# Varying a minibinder against a dockerin domain-containing protein

The target is a dockerin type I domain-containing protein from *Ruminococcus flavefaciens*.

Target sequence: PINYTNYYYERTHEFLERQKIDNTLKKYITGENALGDVDNSGAVNAIDASLVLDYYSRASTGQSESFDDAQKKAADADKNGSINAVDASLILSYYVYTSTANGTVEPFETFINS

Starting binder, 75 residues: SYLKKMIEKFKKEPPSKENLESLVKLIKERVKSLKKRIKAYKKLGEDYKLAIEFAEESLAEYEAAIKEIEKIINQ

The predicted pose of the binder on its target:
Amino acid sequence: PINYTNYYYERTHEFLERQKIDNTLKKYITGENALGDVDNSGAVNAIDASLVLDYYSRASTGQSESFDDAQKKAADADKNGSINAVDASLILSYYVYTSTANGTVEPFETFINS
Amino acid sequence: SYLKKMIEKFKKEPPSKENLESLVKLIKERVKSLKKRIKAYKKLGEDYKLAIEFAEESLAEYEAAIKEIEKIINQ
Repeated sequence: PINYTNYYYERTHEFLERQKIDNTLKKYITGENALGDVDNSGAVNAIDASLVLDYYSRASTGQSESFDDAQKKAADADKNGSINAVDASLILSYYVYTSTANGTVEPFETFINS
Repeated sequence: SYLKKMIEKFKKEPPSKENLESLVKLIKERVKSLKKRIKAYKKLGEDYKLAIEFAEESLAEYEAAIKEIEKIINQ
């Protein structure tokens, strides 16, 4: 009998891979990083959250600027003009969501608005 | 999908040839990976029938996108 677990896994995996293509395309065409895609890998994951926390730590201690304008816009996950631990938490929440999804994955920007 | 929407936009306002070639390369890498996954699924048997069908549908979409983008590059 057909095991639907494999089918849902393939759907989730393909949606995540499609997201990488879409985010990379956005960067190529507009010069902007997709929301949450701070390192321009195409994925919104724990590495992006770590980069946001590193940025916040550097800014809080007066250290040198670590992000360009595209990275700052992408790092401001809730679009409130501040880049802080809340943004990293939102990115981590999304990463958990994508790691436990079964079948369909929404883009990060849609996830934030839900 | 965003890719489909952007290909339609590219027909009217094509980006640089370099950007289109980079996009084709990215999609071709995904096609190669997907073909490997389909081959692996087929070895595992009928339990993977739905996964194979979905993967093949995705593969067809990517191959069509490559053709459309290559048409834009050559025109």

All structures and binding outcomes here are predicted from models of the target–binder complex, not measured.

## 1. Tyr48Arg

Binder Tyr48, in the loop before helix 3, rests against target Asn6. With arginine, predicted binding is about the same, so the starting design remains the incumbent, the best so far. Arg48 still touches Asn6, suggesting that its long side chain can stand in for the ring.

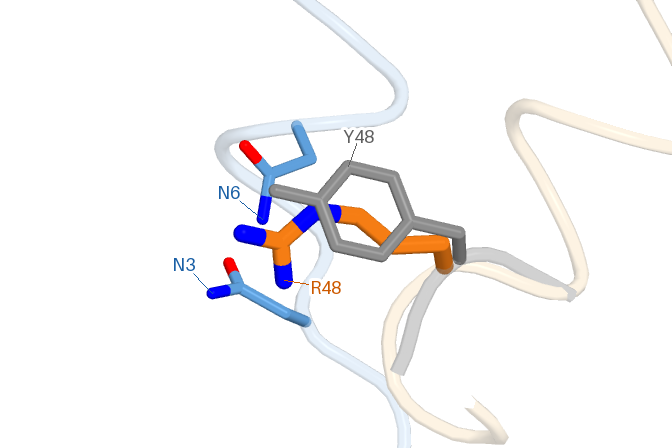
Tyr48Arg beside target Asn3 and Asn6, with the old side chain gray, the new one orange and target residues blue. The close-ups each come from a single predicted structure, whose polar contacts are dashed; a bond that most other predictions lack is treated as absent in the text.

## 2. Glu46Arg

Glu46, in the same binder loop, has no lasting contact with the target. Reversing its charge leaves the modelled interface essentially level, and the incumbent stays. Arg46 finds no partner either, which probably explains why the charge matters little.

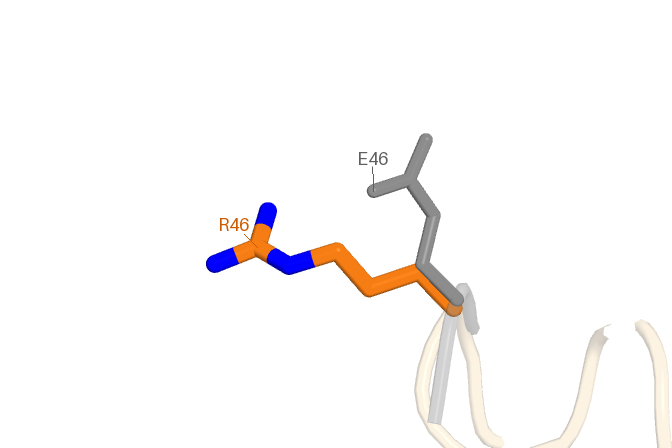
Glu46Arg, with no target residue near enough to draw.

## 3. Phe10Tyr

Phe10, on binder helix 1, lies against target Leu25 and Ile29. The tyrosine variant is predicted to bind about as well and is not kept. Its ring covers the same hydrophobic residues, and the added hydroxyl makes no hydrogen bond to the target.

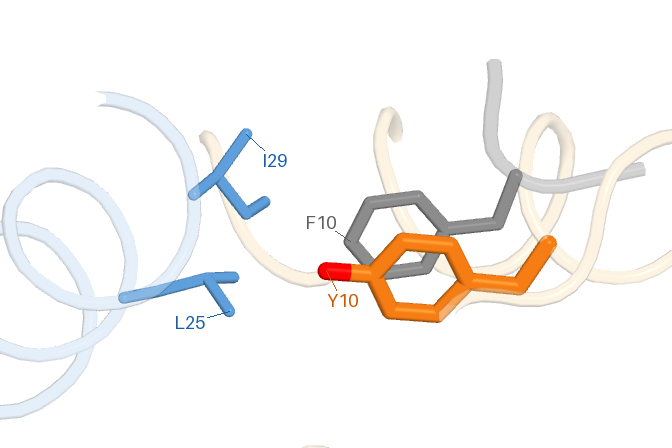
Phe10Tyr with target Leu25 and Ile29.

## 4. Leu26Glu and Arg37Glu

On binder helix 2, Leu26 touches target Ile21 and Thr24, while Arg37 forms a salt bridge with target Glu10 and leans on His13. With both replaced, the modelled interface deteriorates, and the pair is dropped. Glu26 trades its packing for a hydrogen bond to target Tyr28, and Glu37 brings a negative charge close to Glu10. Lost hydrophobic contact or new repulsion could each be responsible.

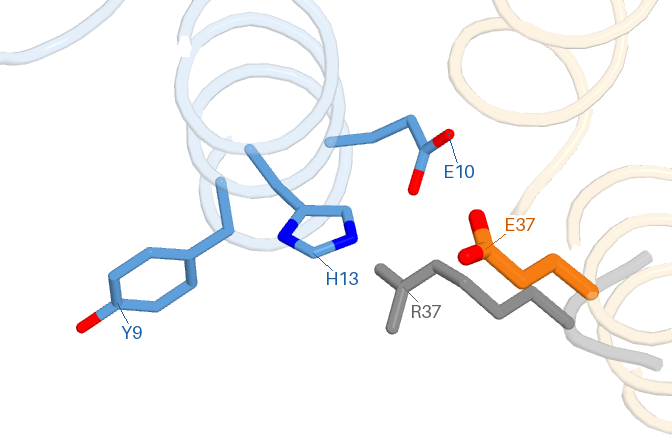
Arg37Glu with target Tyr9, Glu10 and His13.

## 5. Ser58Asp

Ser58, on binder helix 3, sits against target Glu14. Aspartate is predicted to bind far worse and is discarded. The model no longer places the binder reliably, so new contacts cannot be read, but a carboxylate beside Glu14 would plausibly be repelled.

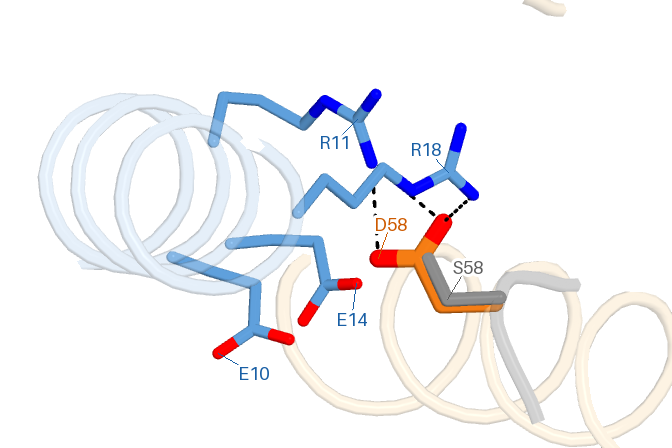
Ser58Asp with target Glu10, Arg11, Glu14 and Arg18.

## 6. Tyr62Glu

Further along binder helix 3, Tyr62 hydrogen-bonds to target Glu14 and Arg18 and lies against both and Ile21. The modelled interface deteriorates sharply with glutamate, so tyrosine stays. No dependable arrangement emerges. Losing the broad ring while adding negative charge near Glu14 probably outweighs any attraction to Arg18.

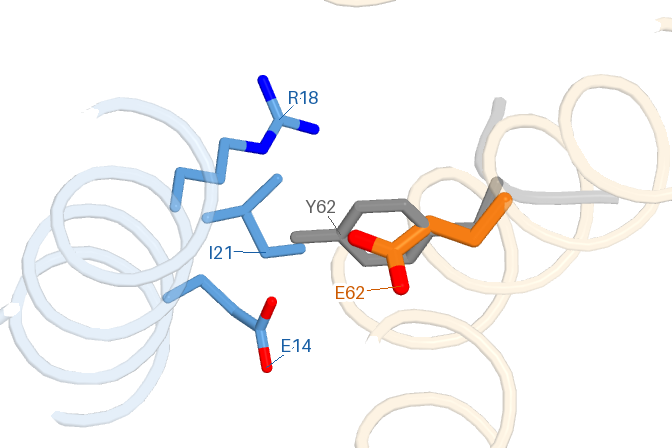
Tyr62Glu with target Glu14, Arg18 and Ile21.

## 7. Lys49Phe

Lys49, at the start of binder helix 3, makes no persistent target contact. With phenylalanine the design is predicted to bind better and becomes the incumbent. Phe49 also lacks a steady partner in this model. Elsewhere, binder Leu3 reaches target Leu25 and binder Arg30 hydrogen-bonds to target His13, but the contacts do not clearly explain the gain.

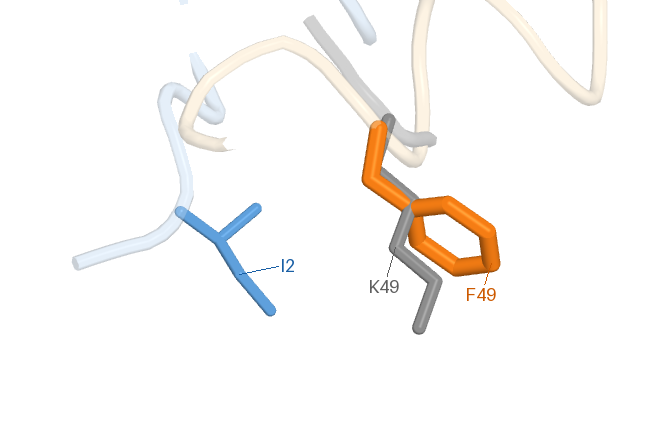
Lys49Phe near target Ile2.

## 8. Ser22Lys and Ser58His

Ser22, on binder helix 2, grazes target Tyr28, and Ser58, on helix 3, touches target Glu14. The modelled interface improves, and both replacements are carried forward. Lys22 still only brushes Tyr28, whereas His58 adds a hydrogen bond to Glu14. A donor should suit that carboxylate where aspartate did not, though neither replacement is tested alone, so neither can take the credit.

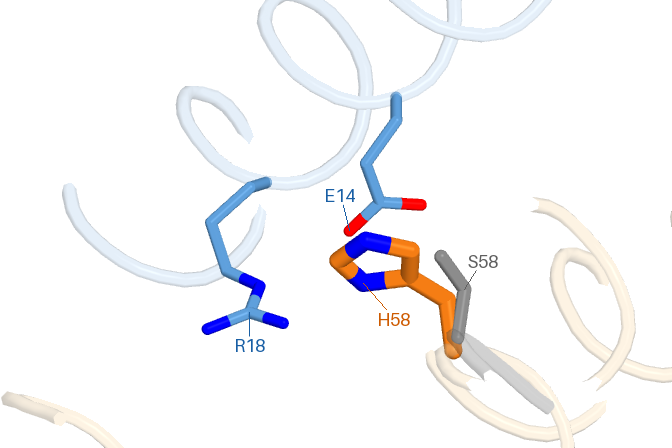
Ser58His with target Glu14 and Arg18.

## 9. Arg30Tyr

Arg30, on binder helix 2, forms a salt bridge with target Glu14, hydrogen-bonds to His13 and touches Glu17. Tyrosine is predicted to bind better, giving a new incumbent. Tyr30 lies across all three residues and hydrogen-bonds to Glu14 and the backbone of His13. Broader packing that retains a donor may more than repay the lost salt bridge. Binder Tyr2 also trades target Leu25 for Arg18, Ile21 and a hydrogen bond to Asp22.

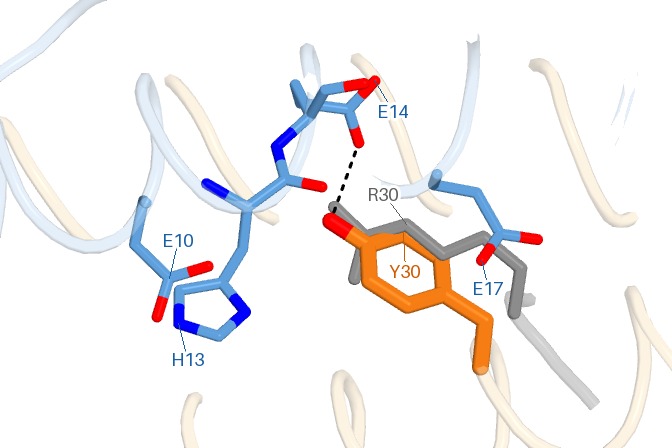
Arg30Tyr with target Glu10, His13, Glu14 and Glu17.

## 10. Leu23Thr

In the incumbent, Leu23 on binder helix 2 meets target Ile21. Predicted binding is much worse with threonine, and leucine is retained. The binder shifts, Thr23 only skims target Leu25, Tyr28 and Ile29, and binder Tyr2 loses its recently gained contacts. A short, polar, β-branched side chain likely fills this hydrophobic site poorly and favors a helix less.

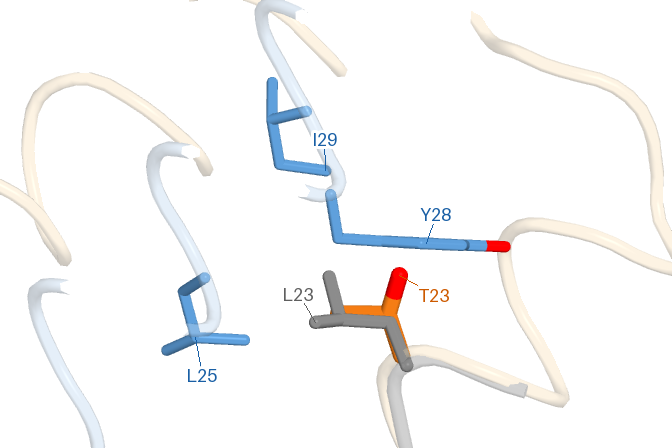
Leu23Thr with target Leu25, Tyr28 and Ile29, the old binder overlaid on the variant's model.

## 11. Asp47Phe

Binder loop residue Asp47 touches target Pro1 and makes a backbone-to-backbone hydrogen bond with Asn3. Phenylalanine makes no real difference to predicted binding, and the incumbent holds. Both interactions survive, as suits a site that seems to rely on the main chain. Binder Tyr30 loses contact with target Glu14 without evident cost.

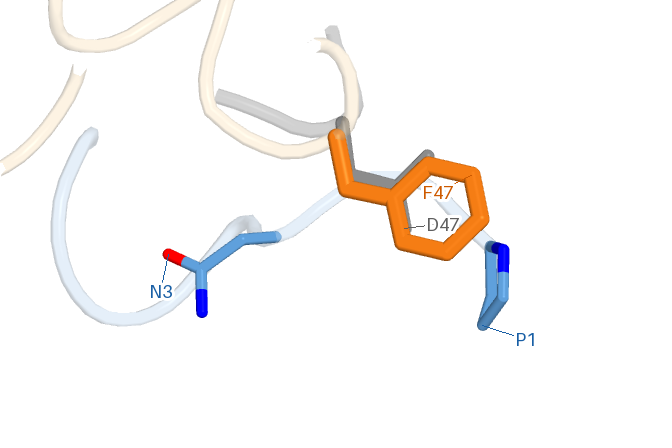
Asp47Phe with target Pro1 and Asn3.

## 12. Tyr48Lys

Binder loop residue Tyr48 now touches target Asn3 as well as Asn6. The lysine variant is predicted to bind far worse and is set aside. Its position on the target is uncertain. Arginine was tolerated in the starting design, so positive charge alone is an unlikely cause. Perhaps the flat groups of tyrosine and arginine suit these asparagines better, or the intervening replacements make the site more demanding.

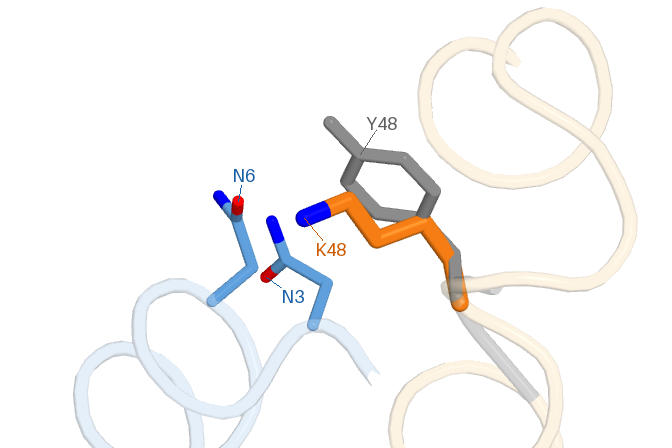
Tyr48Lys with target Asn3 and Asn6, the variant overlaid on the incumbent's model.

## 13. Tyr41Val and Ala51Leu

Tyr41, on binder helix 2, touches target Asn6 and Glu10 and hydrogen-bonds to the latter. Ala51, on helix 3, also touches Asn6. The modelled interface deteriorates severely, and neither replacement is kept. No reliable complex is available to inspect. Valine cannot supply the hydrogen bond and leucine may crowd the site, but this variant cannot separate the effects.

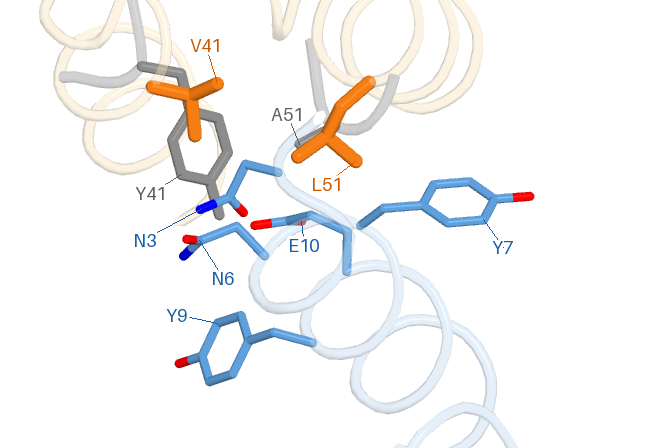
Tyr41Val and Ala51Leu with target Asn3, Asn6, Tyr7, Tyr9 and Glu10, the variant overlaid on the incumbent's model.

## 14. Ala51Leu

Here binder Ala51, against target Asn6, is replaced alone. This too is predicted to bind far worse, leaving the incumbent in place. The binder moves, Leu51 meets target Tyr7, Glu10 and Arg11, and binder Tyr2 loses Arg18, Ile21 and Asp22 on the target. The site apparently has little room beyond a methyl group. Since leucine suffices for a large loss, the effect of Tyr41Val remains unknown.

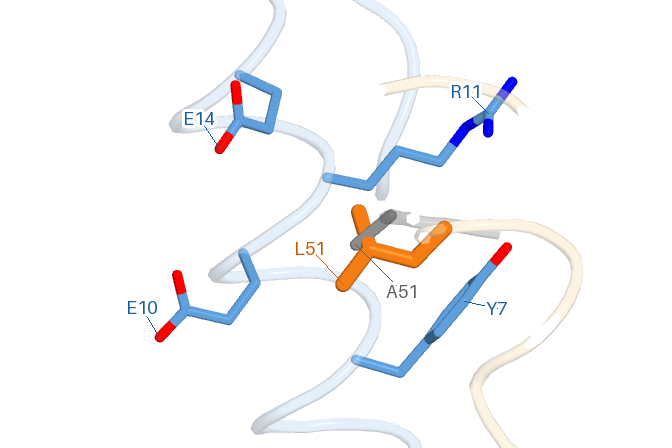
Ala51Leu with target Tyr7, Glu10, Arg11 and Glu14, the old binder overlaid on the variant's model.

## 15. Phe10Leu

Phe10, on binder helix 1, now contacts only target Leu25. With leucine the modelled interface improves, and this variant takes over as incumbent. Leu10 hardly reaches Leu25, but binder Met6 gains target Ile21, and binder Lys9 and Glu13 reach target Ile29. A side chain smaller than phenylalanine or tyrosine may let helix 1 settle more favorably.

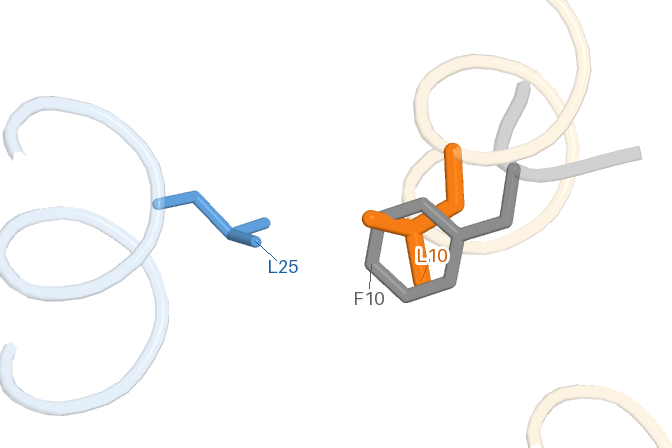
Phe10Leu with target Leu25.

## 16. Phe54Leu

Phe54, on binder helix 3, spans target Tyr7, Glu10, Arg11 and Glu14. Leucine is predicted to bind worse and is not adopted. It keeps the other partners but loses Glu14. The wider ring probably covers more of the nonpolar stems of these charged side chains.

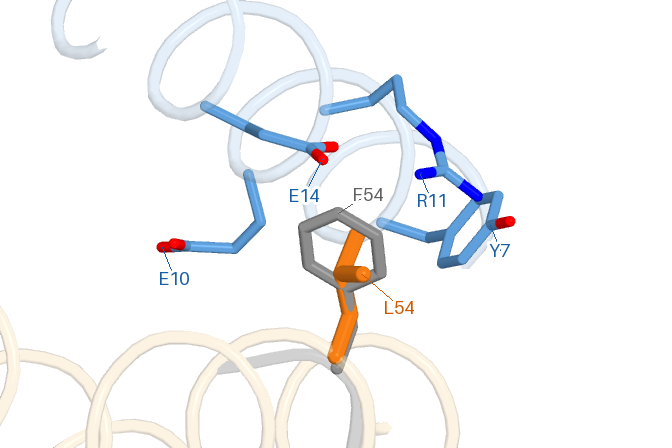
Phe54Leu with target Tyr7, Glu10, Arg11 and Glu14.

## 17. Ala55Asp

The neighboring binder residue, Ala55, lightly touches target Glu10. With aspartate the modelled interface deteriorates greatly, so alanine stays. The binder is displaced, and Asp55 forms a salt bridge with target Arg11 while lying close to Glu14. Repulsion and the cost of burying a charge likely exceed what the salt bridge offers.

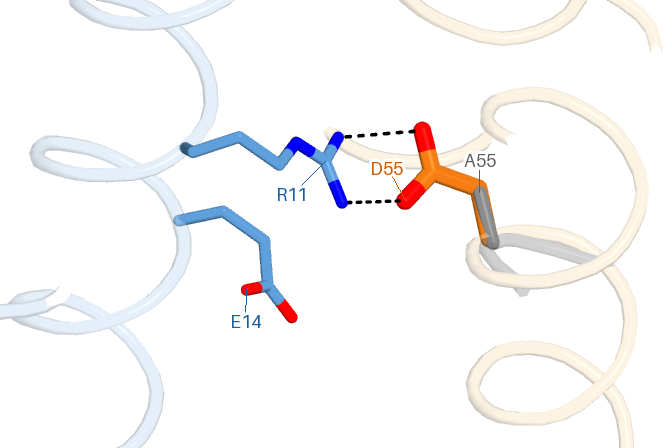
Ala55Asp with target Arg11 and Glu14, the old binder overlaid on the variant's model.

## 18. Arg37Leu and Tyr62Leu

Arg37, on binder helix 2, touches target Tyr9 and forms a salt bridge with Glu10. Tyr62, on helix 3, hydrogen-bonds to target Glu14 and lies against it and Glu17. The double variant is predicted to bind much worse and is abandoned. The model cannot settle on a placement. Leucine offers neither glutamate a polar partner, a plausible cause, though each replacement's share is unresolved.

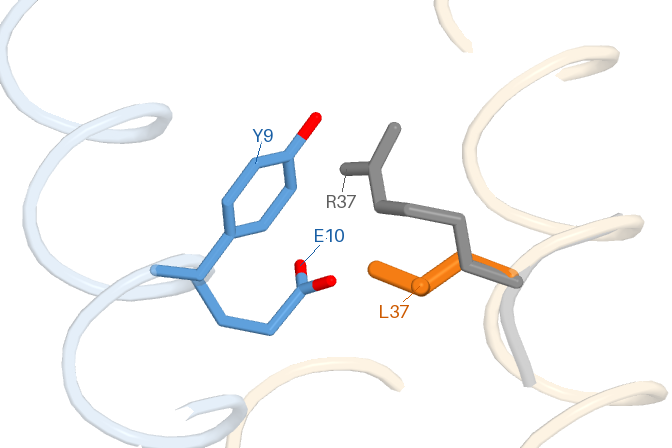
Arg37Leu with target Tyr9 and Glu10, the variant overlaid on the incumbent's model.

## 19. Tyr30Leu

Tyr30, on binder helix 2, rests on target Glu14 and Glu17 and hydrogen-bonds to Glu14. Predicted binding is worse with leucine, and the incumbent stands. Leu30 touches target Glu17 and Ile21 but leaves Glu14. It probably lacks the reach and polar tip that tyrosine and arginine offer, although variant 11 cautions against crediting the Glu14 bond alone.

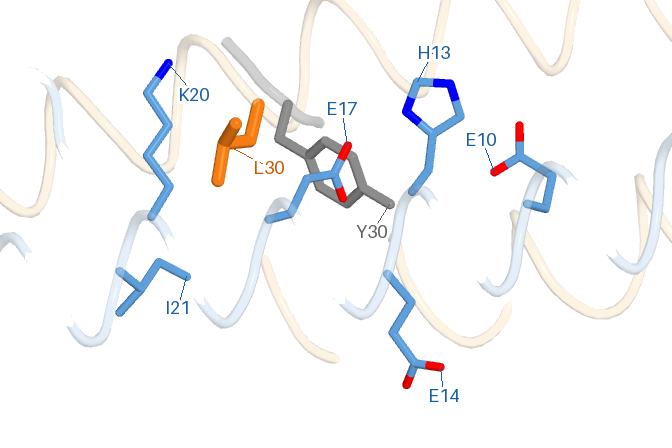
Tyr30Leu with target Glu10, His13, Glu14, Glu17, Lys20 and Ile21.

## What this target asks of a binder

The best design is variant 15, which carries Phe10Leu, Ser22Lys, Arg30Tyr, Lys49Phe and Ser58His. It is predicted to bind far better than the starting design, with a confidently modelled interface.

Final binder: SYLKKMIEKLKKEPPSKENLEKLVKLIKEYVKSLKKRIKAYKKLGEDYFLAIEFAEEHLAEYEAAIKEIEKIINQ

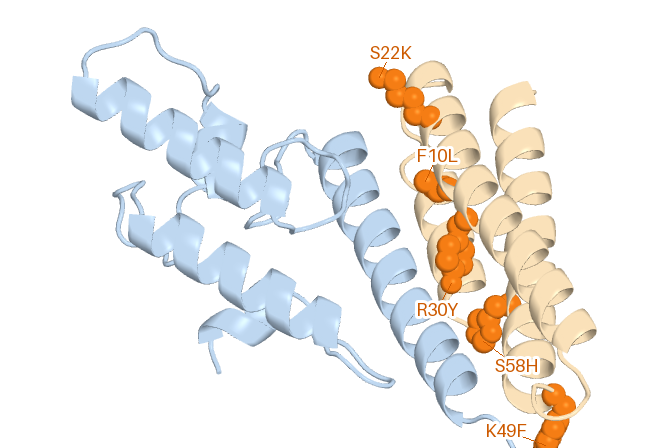
The whole final complex, with the target pale blue, the binder pale orange and side chains that differ from the start as orange spheres.

The predictions favor meeting target Glu10 and Glu14 with hydrogen-bond donors and broad rings. Binder Arg37 and Tyr41 engage Glu10, Tyr30, His58 and Tyr62 surround Glu14, and Phe54 spans both. The evidence is most direct for aromatic residues at 30, 54 and 62, since the replacements at 37 and 41, like His58, come only in pairs.

Toward target Ile21, Leu25, Tyr28 and Ile29, the models favor mostly hydrophobic side chains of suitable size, with leucine preferred to phenylalanine at binder position 10 and to threonine at 23. Near the target's N-terminus, they favor keeping binder Tyr48, the backbone hydrogen bond at 47 and Phe49, which touches target Ile2 in the final model. Side chains at 46 and 47 appear more forgiving.

The predictions argue against acidic residues at binder positions 55, 58 and 62, added bulk at 51 and lysine at 48. Even a new salt bridge is not expected to help if it brings a carboxylate close to target Glu14.